The target is a thioredoxin-like fold domain-containing protein from an unclassified gammaproteobacterium, and the sequence used here may be a single domain of it.

Target sequence: MHIRFVKKIKADGNPCRKCIEVEQRLKDAGLLSRIDQIVIADETDLQSEGMRLAREYKVETAPFFIVENDAGETMVYTIFLKFLKEVLQPELTQKHHVSS

Its site is largely helical, with exposed hydrophobic side chains bordered by charged ones. The binder is an 81-residue minibinder that initially meets this surface mainly through its second strand and second helix.

Starting design: QKELERLLRINIKLYRFIMRAITAFDRQGGKEPVRVRLPMGPLMMLDKEEIDYLREEKVKTKKRIKRLKKKLKKLKKKQNQ

Predicted structure:
Amino acid sequence: MHIRFVKKIKADGNPCRKCIEVEQRLKDAGLLSRIDQIVIADETDLQSEGMRLAREYKVETAPFFIVENDAGETMVYTIFLKFLKEVLQPELTQKHHVSS
Amino acid sequence: QKELERLLRINIKLYRFIMRAITAFDRQGGKEPVRVRLPMGPLMMLDKEEIDYLREEKVKTKKRIKRLKKKLKKLKKKQNQ
Repeated sequence: MHIRFVKKIKADGNPCRKCIEVEQRLKDAGLLSRIDQIVIADETDLQSEGMRLAREYKVETAPFFIVENDAGETMVYTIFLKFLKEVLQPELTQKHHVSS
Repeated sequence: QKELERLLRINIKLYRFIMRAITAFDRQGGKEPVRVRLPMGPLMMLDKEEIDYLREEKVKTKKRIKRLKKKLKKLKKKQNQ
């Protein structure tokens, strides 16, 4: 499984406020190390990798996560709690489900 | 089995968190982010997108709780016979 965390820098040069908060949530939960790559979407540079990814996946918001599973499927998450529950902490809701 | 009881407790905690978050957001007028304590402990700001997601999760979690309660009721009935 490969996880990219796409963060935005706004056209005025300031970081996206939601991106800061989401990154801090990951740090506080000890989950930032689960991110394989941080990608920058720089609004002043439409050729930045993050801006290209946003266009490719038709994402209009930031931050977002691109998750590639072992089956070769790519999932894009624009809602942090959904990404957290489905990707990073499925065992939080399922860890009492694994009996053996 | 005690596993079902653990799953039920986890889902009830999740459901309570979801209800707290939605209620707090709606009490603030349903527009501005709301600060809510997560089941994991830290305070987080939840915006409208997060709350809309939680409204969907509310339905799923309630259904799971109903299923788990039904399974536990069946299991307890067997034990008493």

All structures and binding outcomes here are computed predictions, not measurements. Each variant is built on the working design, the best one so far, and compared with it. Substitutions always refer to the binder.

The first variant changes glutamate 3 to glutamine and aspartate 47 to serine. Glu3, in the first helix, rests against target His96, while Asp47, in a loop, forms a salt bridge with target Lys18. The pair is predicted to reduce affinity. No reliable bound pose emerges, and the effects of removing the two charges cannot be separated.

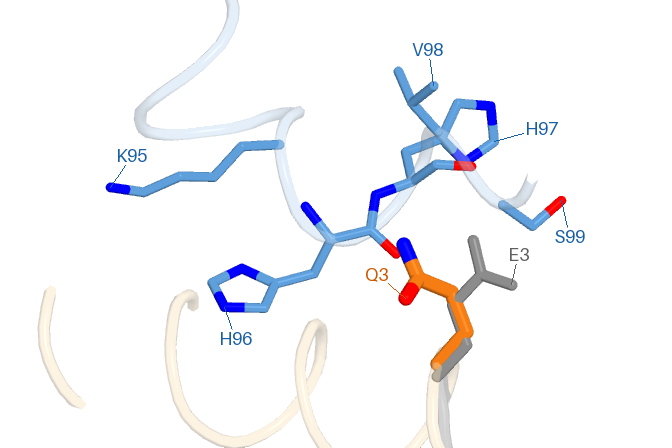
Glutamate 3 to glutamine, overlaid on the earlier pose near target His96, with the old side chain gray, the new one orange and target residues blue. These views use one predicted model apiece and draw its polar contacts as dashes; only those that persist from model to model count as bonds in the text.

Aspartate 47 to threonine, on its own, replaces the same partner of target Lys18. Predicted binding is impaired, and the complex cannot be modelled with confidence. Threonine, like serine, is polar but uncharged, so the starting design probably relies on a carboxylate here.

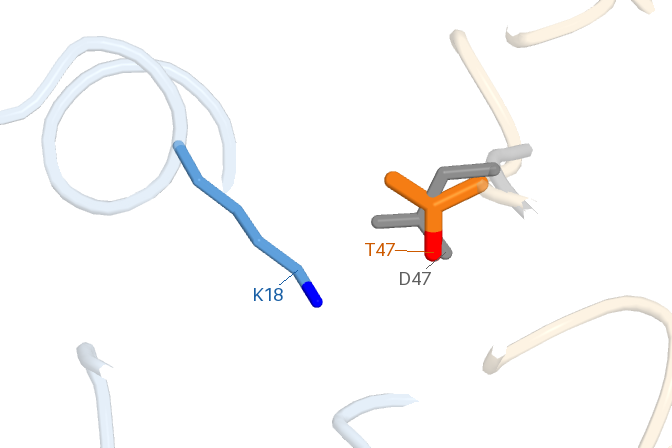
Aspartate 47 to threonine, overlaid on the earlier pose beside target Lys18.

Next come methionine 40 to asparagine and methionine 44 to tyrosine. Met40, in a loop, grazes target Leu84, and Met44, in the second strand, lies against target Arg25 and Phe80. This binder is expected to bind less tightly. Its placement is uncertain, and either the polar amide or the rigid ring could be a poor substitute for a flexible, hydrophobic methionine.

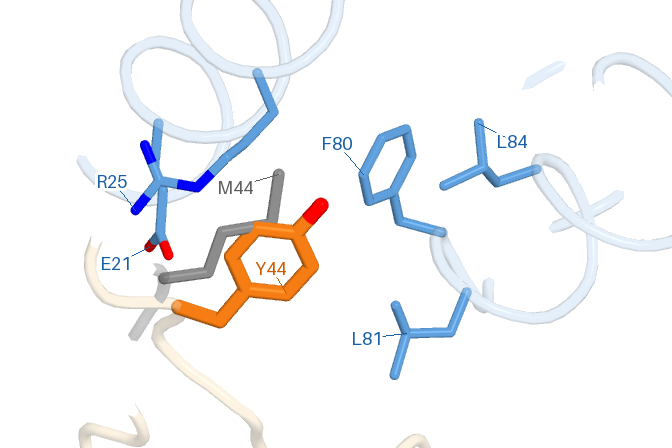
Methionine 44 to tyrosine, with target Glu21, Arg25, Phe80, Leu81 and Leu84.

Glutamate 50 to leucine alters a second-helix residue that both leans on target Leu81 and hydrogen-bonds to its backbone. The variant underperforms the working design in prediction and has no dependable pose. Leucine might seem a natural neighbour for another leucine, but its side chain cannot hydrogen-bond, which may leave a target backbone group without a partner.

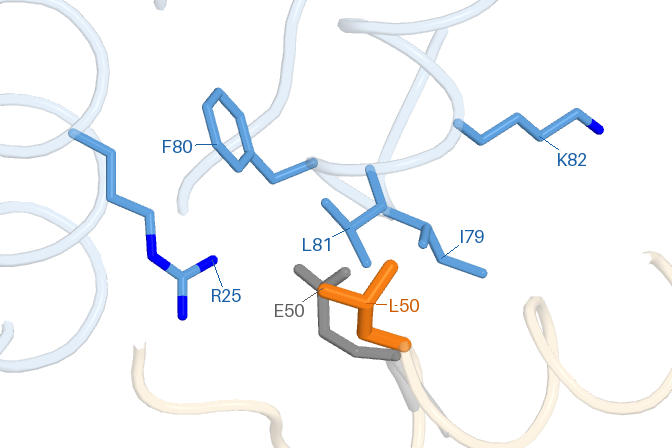
Glutamate 50 to leucine, overlaid on the earlier pose near target Ile79, Phe80 and Leu81.

Glutamate 49 to lysine is paired with leucine 54 to proline, both in the second helix. Glu49 makes a salt bridge with target Lys18, and Leu54 contacts target Leu81. The computed effect is a drop in affinity, with no well-defined complex. Proline tends to break helices and is a plausible culprit, but the charge reversal at 49 cannot be judged separately.

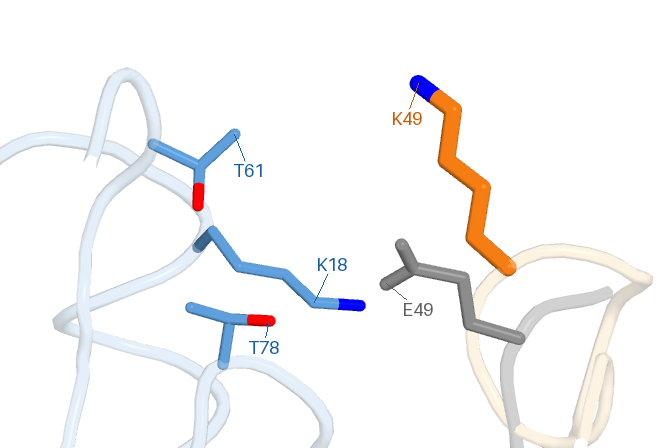
Glutamate 49 to lysine, with target Lys18, Thr61 and Thr78.

Another variant combines leucine 43 to glutamate with glutamate 50 to glutamine. Leu43, in the second strand, has no consistent target contact, whereas Glu50 engages the backbone and side chain of target Leu81. Modelled binding is greatly improved, and both substitutions enter the working design.

The backbone of Glu43 now hydrogen-bonds to target Arg25, and Gln50 keeps both interactions with Leu81. Binder Ile10 reaches target Glu91 and binder Met44 reaches target Glu21, although binder Glu57 loses its salt bridge to target Lys85. A better-seated strand and a neutral amide beside a hydrophobic patch may both help, but neither substitution can claim the gain alone.

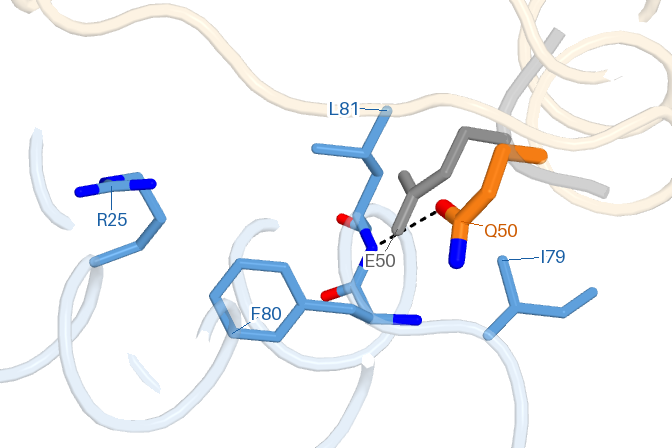
Glutamate 50 to glutamine, with target Arg25, Ile79, Phe80 and Leu81.

Glutamate 43 to proline changes the residue whose backbone now bonds to target Arg25. The binder is predicted to hold the target far less tightly. Pro43 makes no lasting contact, the pose moves, Arg25 bonds to the backbone of binder Met40 instead, and binder Ile10 leaves target Glu91. Proline's constrained backbone probably disturbs the strand geometry on which the original bond depends.

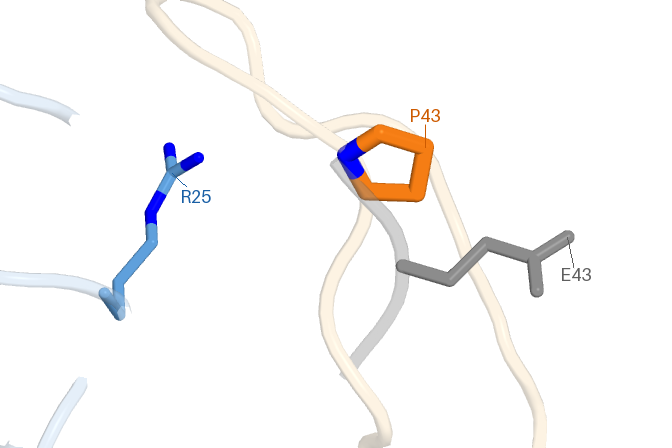
Glutamate 43 to proline, with target Arg25.

Leucine 38 to tyrosine comes with glutamate 49 to aspartate. In the working design, Leu38 of the first strand touches target Arg25, and Glu49 now lies against target Ile79. This binder falls far short of the working design in prediction, and no trustworthy pose is found. The larger ring may crowd the interface, or the shorter aspartate may fail to reach Ile79.

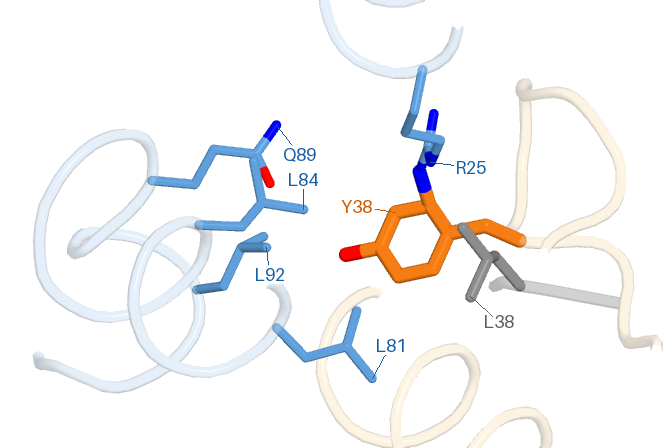
Leucine 38 to tyrosine, with target Arg25, Leu81 and Leu84.

Methionine 44 to tyrosine returns, this time with glutamine 50 to glutamate. Met44 sits against target Glu21, Arg25 and Phe80, and Gln50 contacts target Leu81 and bonds to its backbone. The combination is predicted to reduce affinity sharply.

Tyr44 keeps the methionine's neighbours and adds target Val22, while binder Leu7 and Ile10 pick up target Gln94 and Leu92. Glu50 leaves Leu81 for a salt bridge with target Lys18. The added contacts apparently do not make up for losing the hold on Leu81, though the tyrosine may carry a cost of its own.

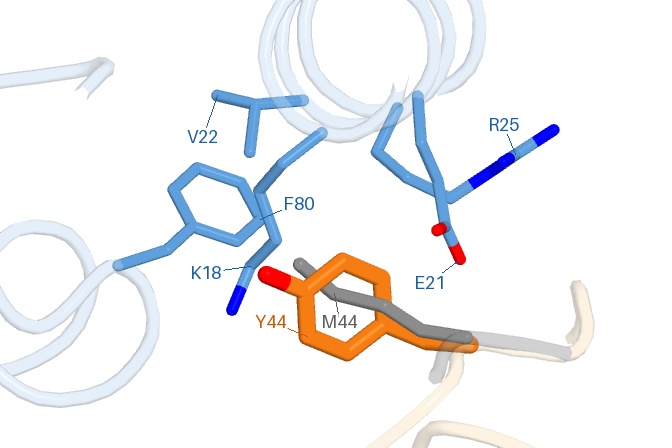
Methionine 44 to tyrosine, with target Glu21, Val22, Arg25 and Phe80.

Glutamine 50 to methionine replaces the amide that bonds to the backbone of target Leu81 with a nonpolar chain of similar length. Computed binding is impaired. Met50 still touches Leu81, but the hydrogen bond is gone. Binder Ile10 moves from target Glu91 to Leu92, and binder Glu57 regains its salt bridge with target Lys85. Together with the leucine result, this suggests that position 50 needs the hydrogen bond as well as the packing.

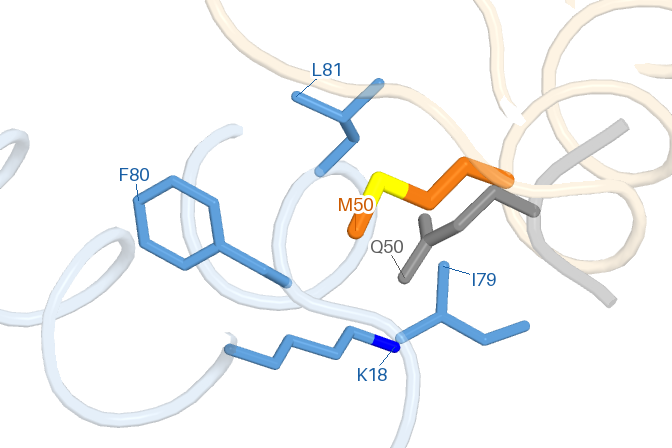
Glutamine 50 to methionine, with target Ile79, Phe80 and Leu81.

Arginine 6 to lysine affects a first-helix residue with no regular target contact. The variant is expected to bind about as tightly as the working design, which stays unchanged. Lys6 finds no steady partner either, which probably explains the tolerance. The pose does shift: binder Leu7 meets target Gln94, while binder Ile10 and Leu38 lose target Glu91 and Arg25, respectively.

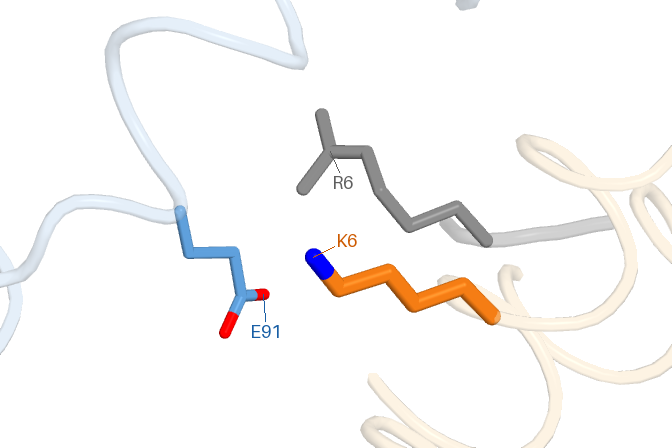
Arginine 6 to lysine, with target Glu91.

Leucine 14 to tyrosine and glutamine 28 to glutamate both fall in the first helix. Leu14 only brushes target Lys85, and Gln28 has no stable contact. This binder is predicted to outbind the working design, and both substitutions are carried forward.

Tyr14 packs against Lys85, Glu28 remains without a partner, and binder Leu38 loosens its contact with target Arg25. An aromatic ring offers a broad face to the aliphatic part of a lysine, making Tyr14 the likelier contributor, although it is not tested alone.

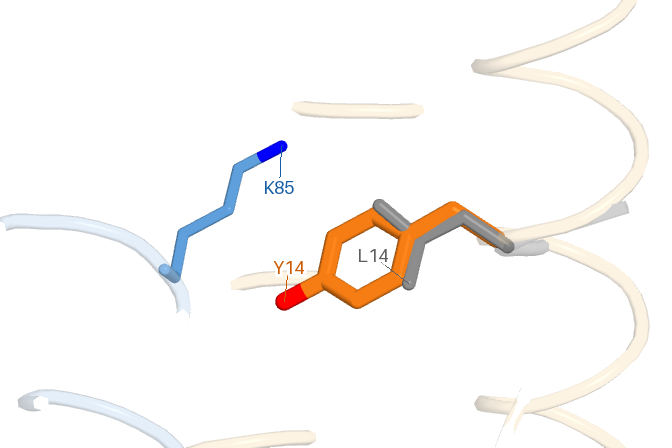
Leucine 14 to tyrosine, with target Lys85.

Leucine 38 to aspartate is combined with proline 42 to tyrosine. Leu38 now only skims target Arg25 and Leu81, while Pro42, in the second strand, rests on target Arg25 and Asp28. The predicted effect is lower affinity.

Asp38 forms a salt bridge with Arg25, and Tyr42 extends the proline's contacts to target Ala29, but the binder moves. Its Met44 gains target Leu81 and its Glu57 pairs with target Lys85, while its Met44 and Met45 lose target Glu21 and its Ile10 loses target Glu91. Displacement of the strand may outweigh the local gains.

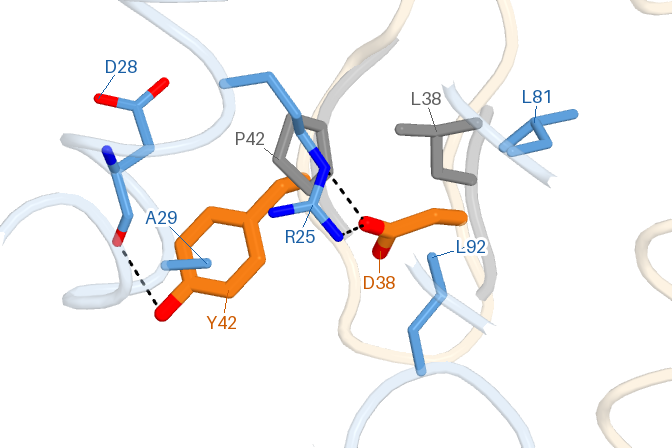
Proline 42 to tyrosine and leucine 38 to aspartate, with target Arg25, Asp28 and Ala29.

Glutamine 50 to leucine is next joined by leucine 54 to threonine. Gln50 touches target Ile79 and Leu81 and bonds to the Leu81 backbone, and Leu54 also covers Leu81. Predicted binding is severely impaired, leaving no credible pose. The pair removes a hydrogen-bonding group and shrinks a hydrophobic one, so it probably weakens the hold on Leu81 in both ways.

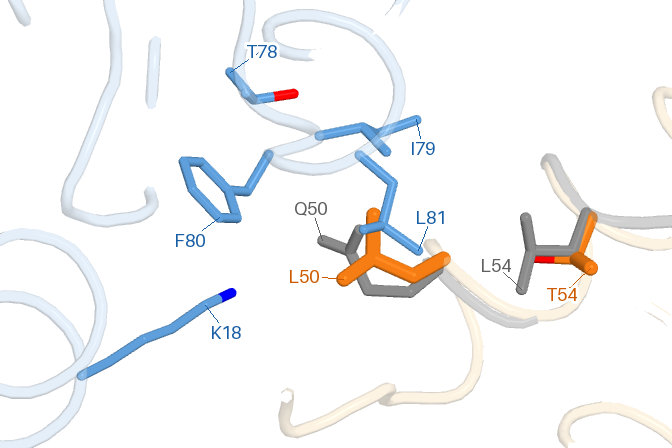
Glutamine 50 to leucine and leucine 54 to threonine, overlaid on the earlier pose near target Ile79 and Leu81.

Glutamine 50 to asparagine comes with tyrosine 53 to asparagine. Gln50 has the same contacts with target Ile79 and Leu81, and Tyr53, a helical turn away, spans target Ile79, Leu81 and Lys82. The binder is expected to bind much less tightly, and its position is unresolved. Asn50 keeps the amide but may be too short to reach the backbone, while Asn53 gives up the ring that covers the patch. Either could account for the loss.

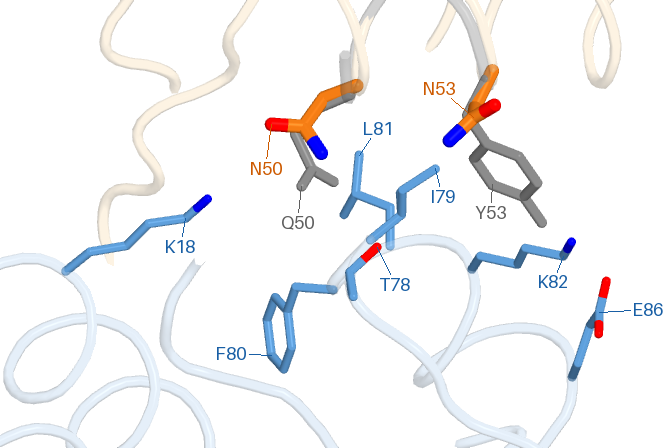
Tyrosine 53 to asparagine and glutamine 50 to asparagine, overlaid on the earlier pose near target Ile79, Leu81 and Lys82.

Leucine 38 to glutamate and proline 42 to serine replace the light touch of Leu38 on target Arg25 and Leu81 and the packing of Pro42 on target Arg25 and Asp28. In the models, this binder trails the working design by a wide margin.

Glu38 forms a salt bridge with Arg25, but Ser42 makes no consistent contact and the pose shifts. Again binder Met44 trades target Glu21 for Leu81, Glu57 pairs with target Lys85, and Ile10 leaves target Glu91. Binder Phe17 also loses Leu81. The similar rearrangement in both variants at 38 and 42 suggests that an acid at 38, the loss of the proline, or both unseat the strand.

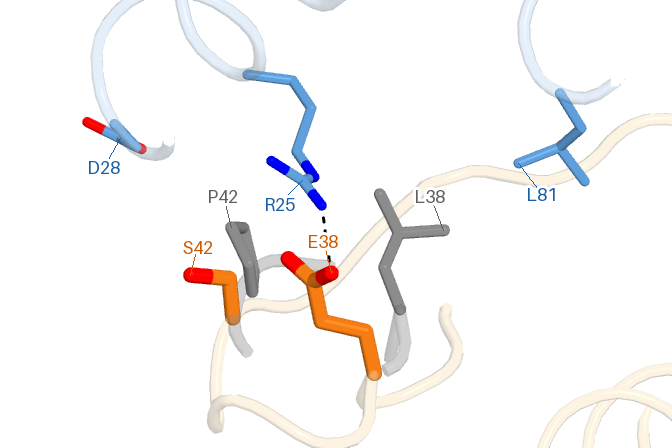
Proline 42 to serine and leucine 38 to glutamate, with target Arg25, Asp28 and Leu81.

Glutamate 49 to arginine reverses the charge of the residue lying against target Ile79. It is predicted to enhance affinity and joins the working design. Arg49 keeps the Ile79 contact and adds a hydrogen bond to the backbone of target Thr78. Its long chain and hydrogen-donating tip probably let it do both at once. The earlier lysine here came with a proline at 54, so that result is not evidence against a positive charge.

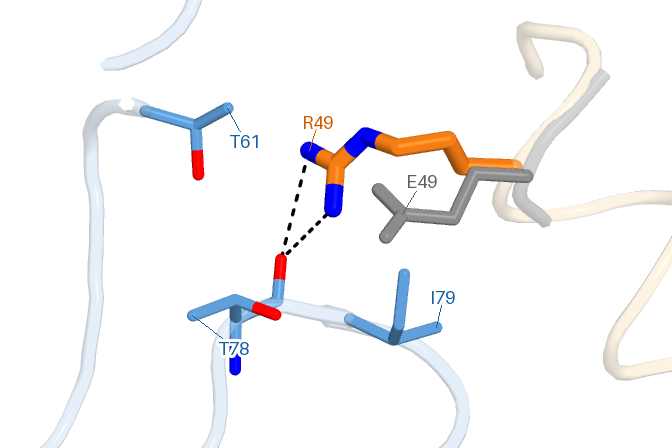
Glutamate 49 to arginine, with target Thr61, Thr78 and Ile79.

Glutamate 43 to glutamine removes the charge from the residue whose backbone bonds to target Arg25. Predicted binding is essentially preserved, and the working design keeps Glu43. Gln43 makes the same bond, which suggests that backbone geometry matters more here than charge and fits the result with proline.

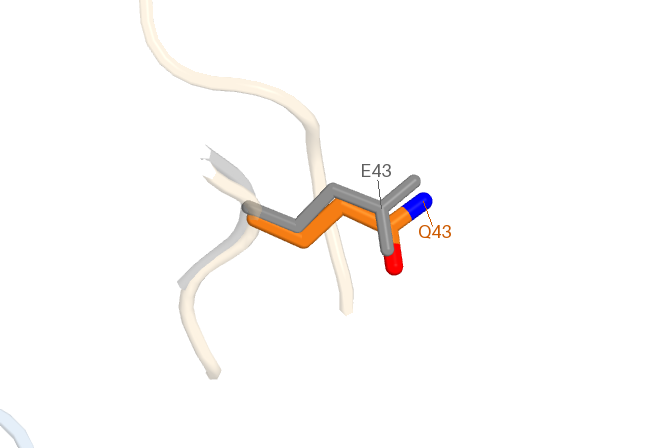
Glutamate 43 to glutamine, with no target residue close enough to be drawn.

The best design overall carries leucine 14 to tyrosine, glutamine 28 to glutamate, leucine 43 to glutamate, glutamate 49 to arginine and glutamate 50 to glutamine. It is predicted to bind far better than the starting design, and its interface is modelled with confidence.

Final design: QKELERLLRINIKYYRFIMRAITAFDREGGKEPVRVRLPMGPEMMLDKRQIDYLREEKVKTKKRIKRLKKKLKKLKKKQNQ

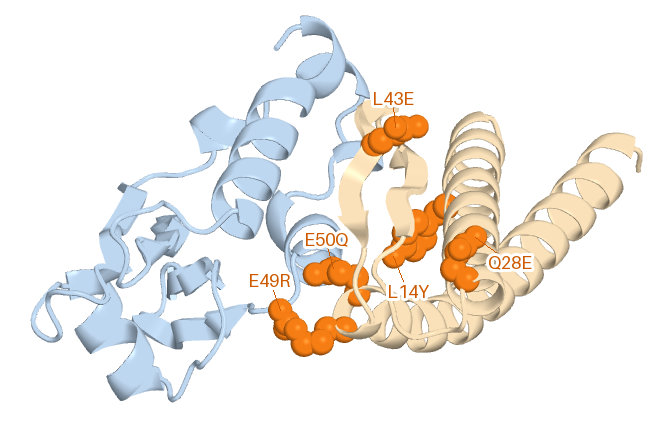
The whole final complex, with the target pale blue, the binder pale orange and the side chains that differ from the start as orange spheres.

The predictions favor a binder that surrounds target Leu81 with hydrophobic side chains, here Phe17, Leu46, Tyr53 and Leu54, while hydrogen-bonding to the nearby target backbone. Glutamine at binder position 50 suits the backbone of target Leu81, and arginine at 49 suits that of target Thr78. Single substitutions support both choices.

Along target Lys18, Glu21 and Arg25, the models favor an undisturbed second strand, bonding through the backbones of binder residues 43 and 45. Position 43 accepts glutamate or glutamine, and Pro42 and Met44 supply the packing. At the edges, binder Tyr14 lies on target Lys85, Ile10 on target Glu91, and Met40 on target Leu84 and Pro90. Binder Asp47 matters in the starting design and is worth keeping, although its salt bridge is not among the final contacts.

The predictions argue against proline at 43 and nonpolar side chains at 50. Less certainly, because they appear only in pairs, they also disfavor tyrosine at 44, small polar residues at 53 or 54, proline at 54, and an acid at 38 with Pro42 replaced. New salt bridges appear in several variants predicted to bind more weakly, so they are a poor reason to give up the backbone hydrogen bonds or the packing around target Leu81.